# Shaping a minibinder against a putative pterin-4-alpha-carbinolamine dehydratase

The target, a putative pterin-4-alpha-carbinolamine dehydratase from Roseiflexus sp.: MATRLSDAEIEERLGDLTGWTRQGNEIRKTFQLPSFPSAIAFVVNVAFLAEAAGHHPDIDIRWRKVTLSLTTHDAGGLTQKDFDLATQIDEIM

The starting design, an 87-residue helical minibinder: MKKSMEKKLKELRKEAKEIKKEFEKKRKDGDIDSIIAEAAFALAFILLDELEEELDDEDFDEEVAKQIARQVRVMLKNLKRLVKSMQ

Predicted starting complex, target first:
């Protein structure tokens, strides 16, 4: 069971990321891709990472904009899993 | 610049074809990993075509080209891992 992070721990980890913001018990980032197929390809690359991690974001696709939202439902908030996956997702770009 | 990206396009196409050849040896009708791989190959080739179109554009945008190339590279890495894990 992943351990829910404190507000201070969340702020620390957000400081290490670029473009991710907190909304309550979630972190979220919107990516803009150069074409619709590249937006879908990005989602597929995210899916490979998520499946390997056993941890999956909510994914919203609006043409060339992809918004990813991460939380750990079982912990009732954010855990290290959310931040680890966010880091891996950023490495795709 | 543009010439460097043309070489990268050739290398990525070659790698994509090599991984696909290994996939064809292992693919099975109705197998979920085979279905996933085929969809990912289709996207990879579409992105390679988009990279080629960008390279032919009079208003060549190197950053767009680099972004497309990075995504293809990540996708091919994932495909190679998936194909390696298939029976």
């Amino acid at each position: 069971m992943a351990t829910r992070l404190s507000d201070a721990e969340i702020e620390e980890r957000l400081g290490d990321l670029t473009g991710w913001t907190r909304q309550g018990n979630e972190i979220r980032k919107t990516f803009q891709l150069p074409s619709f197929p590249s937006a879908i390809a990005f989602v597929v690359n995210v899916a490979f990472l998520a499946e390997a991690a056993g941890h999956h974001p909510d994914i919203d696709i609006r043409w060339r904009k992809v918004t990813l939202s991460l939380t750990t439902h079982d912990a009732g908030g954010l855990t290290q899993k959310d931040f680890d996956l966010a880091t891996q997702i950023d490495e795709i770009m | 610049m543009k010439k460097s990206m043309e070489k990268k396009l050739k290398e990525l196409r070659k790698e994509a074809k090599e991984i696909k050849k290994e996939f064809e040896k292992k693919r099975k009708d109705g197998d979920i990993d085979s279905i996933i791989a085929e969809a990912a190959f289709a996207l990879a080739f579409i992105l390679l075509d988009e990279l080629e179109e960008e390279l032919d554009d009079e208003d060549f945008d190197e950053e767009v080209a680099k972004q497309i190339a990075r995504q293809v590279r990540v996708m091919l890495k994932n495909l190679k891992r998936l194909v390696k894990s298939m029976q």

The site centres on a target helix carrying P37, S38, I40, A41, F42, V44, N45 and F48. Beside it lie the loop residues L33, P34 and S35, and the end of the chain, E91 to M93. The binder meets this largely nonpolar surface with its second and third helices.

Nothing here has been assayed: structures and effects on binding are all model predictions. Each trial mutates the parent sequence, meaning the best design so far, and is compared with it.

## The loop and the central helix

Trial 1 combines L47R, E50A and I68L. Binder L47 rests against target S38 and A41, E50 hydrogen-bonds to target S35, and I68 grazes target P34. With these mutations, the modelled complex seems more loosely bound. The variant cannot be placed reliably. Burying a charge or losing the hydrogen bond could be responsible, but the effects cannot be separated.

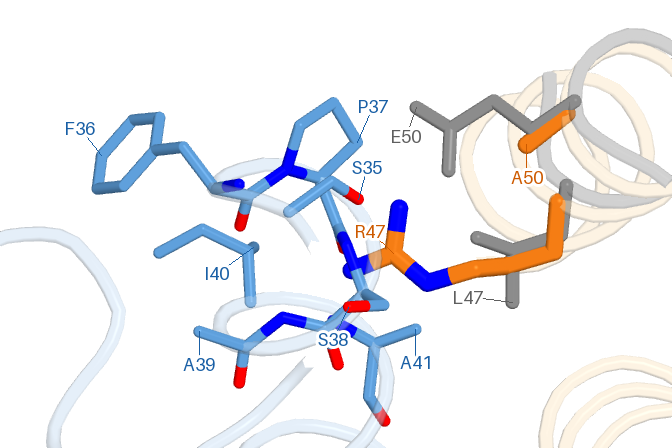
L47R and E50A laid onto the parent's pose near target S35, S38 and A41, with old side chains gray, new ones orange and target residues blue. Only one of the repeated predictions is pictured each time, with dashes for its possible hydrogen bonds; the text follows the consensus of the predictions, so the two can differ.

Trial 2 makes Q71R. Binder Q71 hydrogen-bonds to the backbone of target F42, and its own backbone bonds to target N45. Given Q71R, the model expects diminished binding. No dependable arrangement emerges; arginine may be too long, or its charge unwelcome, in so central a spot.

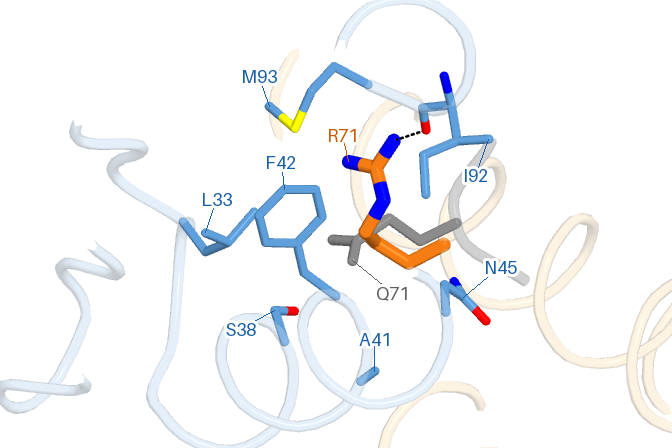
Q71R among target F42, N45 and I92.

Trial 3 makes V64Y, Q67M and R70K on the third helix. Binder V64 touches target P34, while Q67 and R70 lie against target M93, with R70 also bonding to its backbone. The predicted interaction is reinforced, and this becomes the parent sequence.

Y64 stays on target P34, M67 covers target L33 and P34, and K70 touches target I92 while bonding to the backbone of E91. Binder Q71 trades its bond to F42 for another to N45 and reaches L33. Methionine plausibly suits the nonpolar loop residues, though no single mutation can be credited.

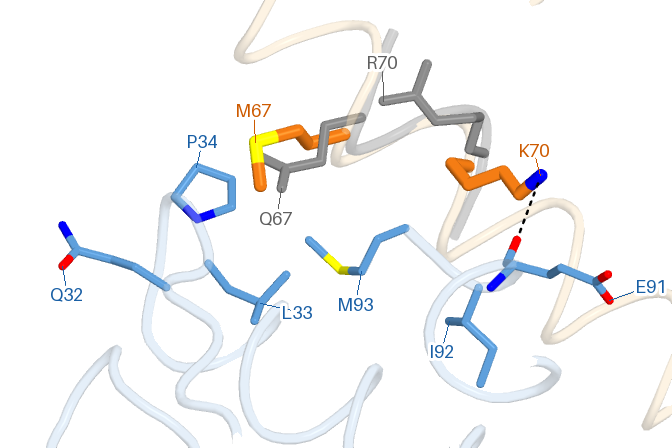
R70K and Q67M beside target L33, P34, E91 and I92.

## Around target N45 and its flanks

Trial 4 pairs M75L with K84A. Binder M75 sits against target A41, V44 and N45; K84 has no lasting contact with the target. The pair is a predicted gain for binding, and both mutations join the parent sequence. L75 touches N45 and bonds to it through the backbone, A84 stays clear, and binder K70 gains contact with target M93. Location makes leucine the likelier contributor, though alanine could stabilize the binder's helix.

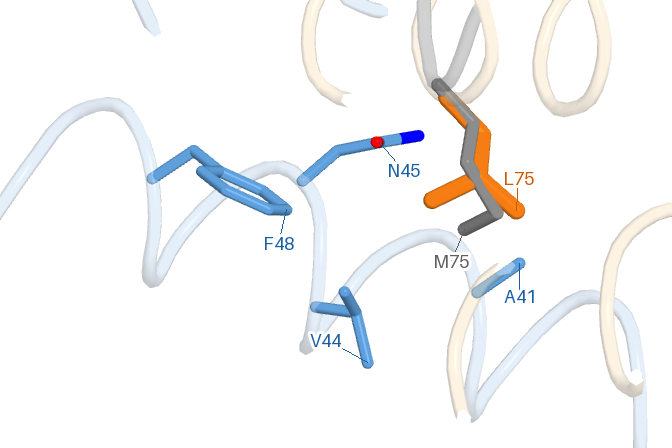
M75L facing target A41, V44 and N45.

Trial 5, L75G, removes the side chain lying against target N45. If this mutation were made, predicted binding would be about the same, so the parent sequence keeps L75. Glycine only brushes N45, which suggests that leucine's side chain contributes little directly.

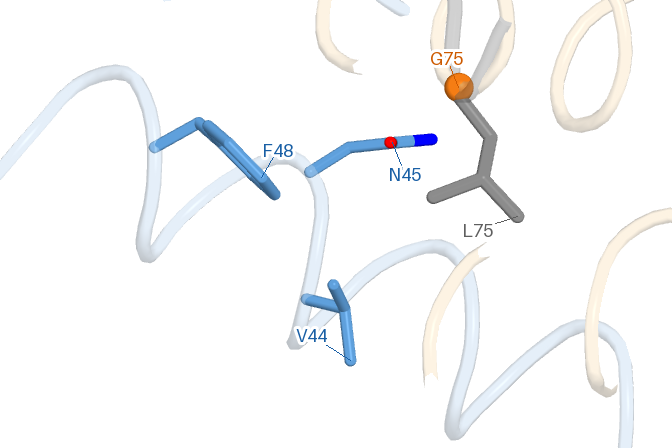
L75G near target V44, N45 and F48.

Trial 6 combines E50W and L75K. Binder E50 bonds to target S35 and touches P37, while L75 meets target N45. Predicted target engagement falls far below that of the parent sequence. The model finds no trustworthy placement. A bulky ring replacing a hydrogen-bond acceptor, or a charge beside the mostly nonpolar helix, could each be costly.

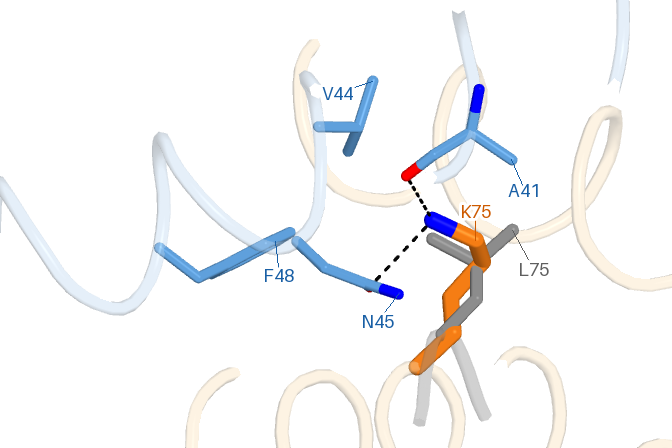
L75K beside target A41, V44 and N45.

Trial 7 makes L47Y, K70H and V74L. Binder L47 touches target P37 and S38, K70 engages target E91 to M93, and V74 contacts target N45 and I92. With these mutations, the modelled complex seems far more loosely bound. Its geometry is uncertain, but larger residues at 47 and 74 may crowd the interface, and histidine may lack lysine's reach.

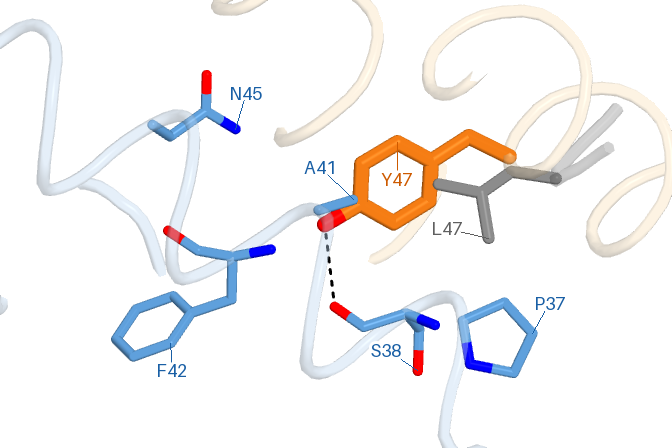
L47Y near target P37, S38 and A41.

Trial 8 makes I68F, K70M and L75I. Binder I68 rests on target P34, K70 bonds to the backbone of target E91, and L75 meets target N45. Given these mutations, the model expects diminished binding.

F68 spreads over target P34, S35 and S38, but M70 keeps only I92, and I75 merely skims A41 and N45. The hydrogen bonds from binder positions 70 and 75 vanish, as does that from binder N78 to target N45. The wider contact at the loop apparently fails to repay these polar losses.

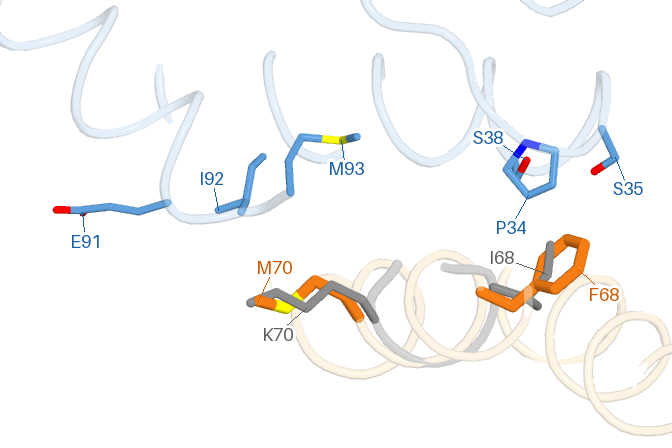
I68F and K70M with target P34, S35, E91 and I92.

Trial 9 combines E50F, I68L and K70D. Binder E50 bonds to target S35, I68 touches target P34, and K70 bonds to the backbone of target E91. The predicted interaction is severely undermined. No contacts can be read with confidence, but phenylalanine cannot replace glutamate's hydrogen bond, and aspartate may be repelled by E91.

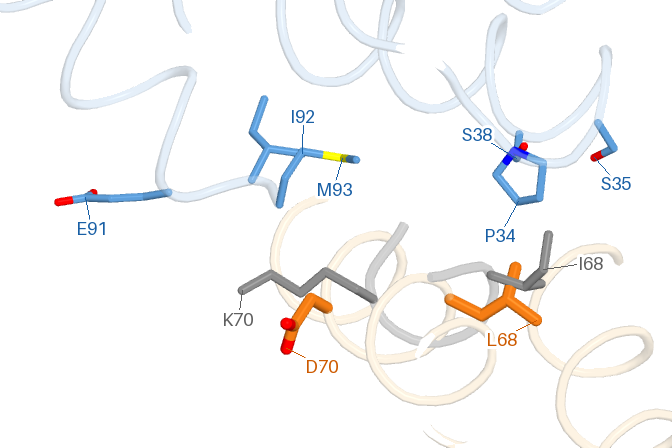
K70D and I68L near target P34, E91 and I92.

Trial 10, L75Q, puts an amide where leucine touches target N45. It is a large predicted loss for binding, and the binder's placement becomes unclear. Since glycine is tolerated, the absence of leucine is an unlikely cause. Glutamine may instead shed water here without finding good hydrogen-bond partners.

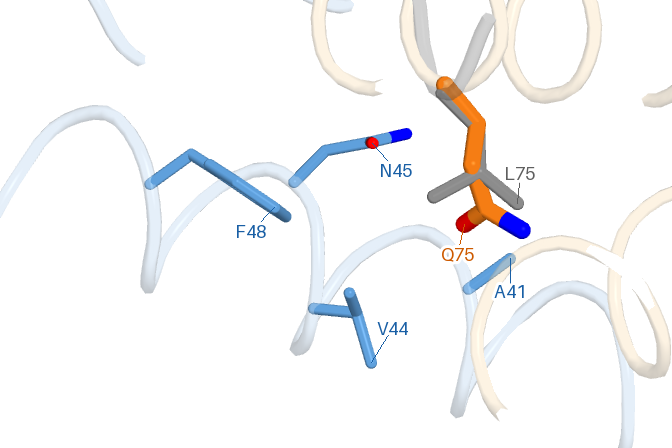
L75Q facing target V44, N45 and F48.

Trial 11 pairs I46F with L75W. Binder I46 leans on target P37, and L75 on target N45. If both mutations were made, binding would be expected to suffer badly. The model settles on no clear arrangement; either ring might hold the helices apart.

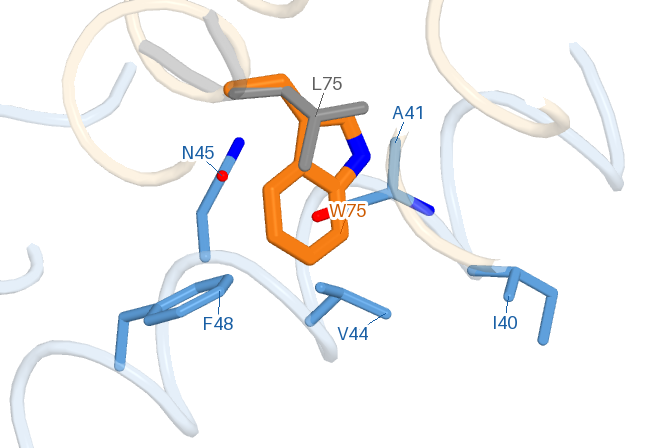
L75W laid onto the parent's pose beside target A41, V44, N45 and F48.

Trial 12 makes L75F alone, again at the contact with target N45. Predicted engagement is greatly reduced relative to the parent sequence. There is no reliable structure to inspect, but a space that accepts methionine, leucine or glycine may be too tight for a rigid aromatic ring.

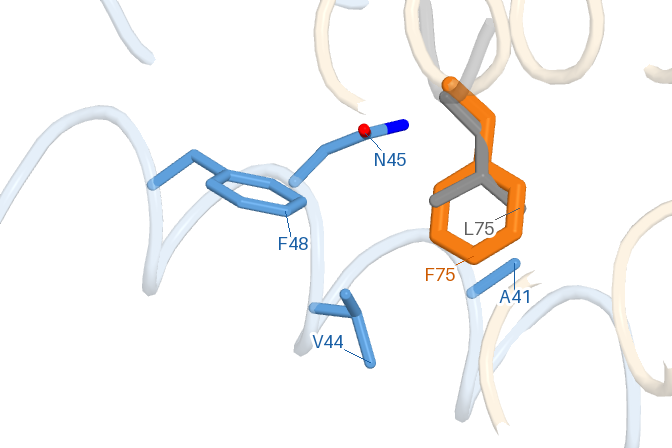
L75F near target A41, V44, N45 and F48.

## Target P34 and the binder's outer surface

Trial 13, Y64A, trims the binder tyrosine lying against target P34. With Y64A, the modelled complex seems far more tightly bound, and it becomes the parent sequence. A64 still touches P34; binder L47 regains target A41, while Q71 loses target L33. These modest shifts hardly explain so large an effect, though less bulk may let the helices seat better. Trial 3 may therefore have gained in spite of its tyrosine.

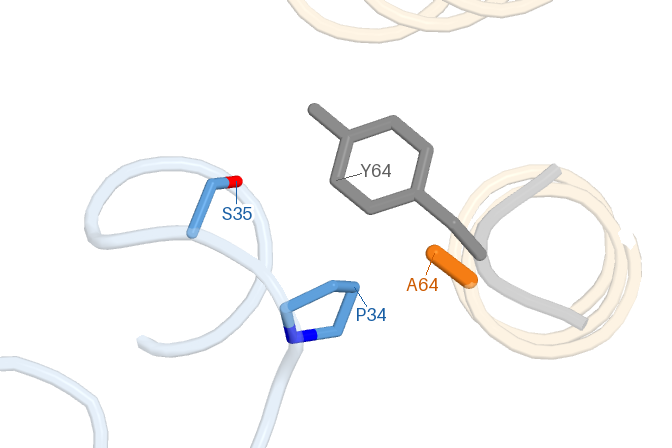
Y64A beside target P34 and S35.

Trial 14, E18K, reverses a charge on the binder's first helix, where E18 makes no persistent target contact. The model expects essentially unaltered binding, and E18 stays. K18 also remains off the interface, which probably explains the indifference.

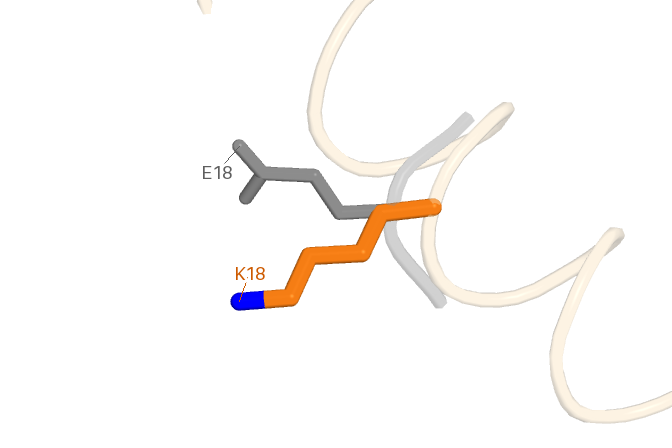
E18K, with no target residue close enough to draw.

Trial 15, I68M, replaces a branched side chain touching target P34. The predicted interaction is largely undisturbed, and the parent sequence keeps I68. Methionine reaches the same proline, so either nonpolar shape seems adequate.

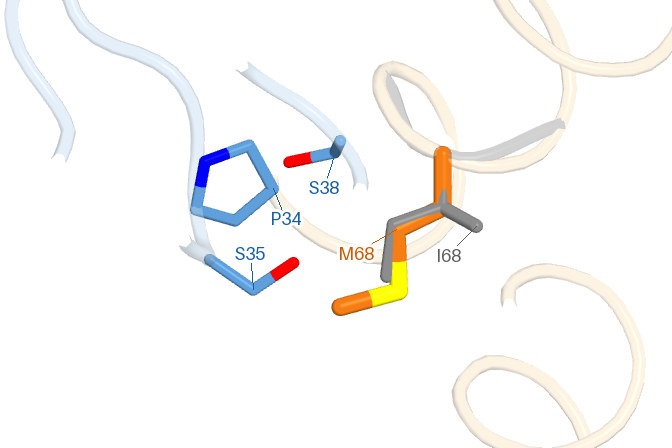
I68M near target P34, S35 and S38.

## The patch at target P37, I40 and A41

Trial 16, L43A, shortens a second-helix leucine that covers target P37, I40 and A41. It is a large predicted loss for binding. A43 reaches only A41, and binder L47, M67 and Q71 lose target P37, L33 and F42, respectively. Binder I36 and A40 now meet target F48, and M67 meets target M93. The spread of these changes suggests that L43 sets how the whole binder sits.

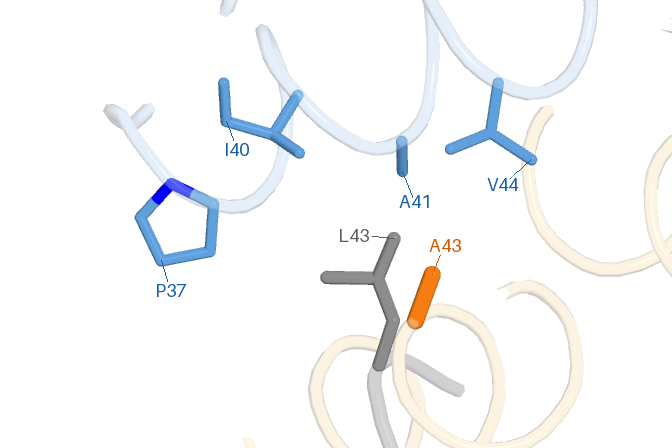
L43A facing target P37, I40 and A41.

## What the target wants from a binder

The best design comes from trial 13 and is predicted to bind far better than the start. It carries V64A, Q67M, R70K, M75L and K84A: MKKSMEKKLKELRKEAKEIKKEFEKKRKDGDIDSIIAEAAFALAFILLDELEEELDDEDFDEEAAKMIAKQVRVLLKNLKRLVASMQ

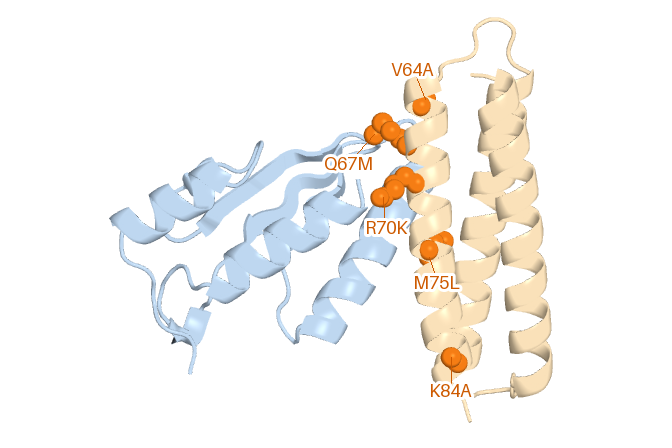
The final complex, with the target pale blue, the binder pale orange and side chains that differ from the start as orange spheres.

The predictions favor aliphatic side chains at binder positions 43, 46 and 47, covering the target around P37, I40 and A41. The evidence is clearest for L43, which should not shrink to alanine. Over target P34, they favor alanine rather than tyrosine at 64, and accept isoleucine or methionine at 68, alongside M67.

The favored design also holds specific hydrogen bonds: binder E50 to target S35, K70 to the backbone of target E91, Q71 to target N45 and the backbone of I92, and N78 to target N45. Binder V74 adds a compact nonpolar contact beside them. Of these residues, only Q71 is tested alone, so the case for the others is weaker.

At binder position 75, the predictions favor leucine and tolerate glycine, but argue against glutamine and phenylalanine, and less directly against lysine and tryptophan. They also discourage arginine at 71 and, from combined mutations only, bulky replacements at 46, 47 and 50 or the loss of a long, positively charged side chain at 70.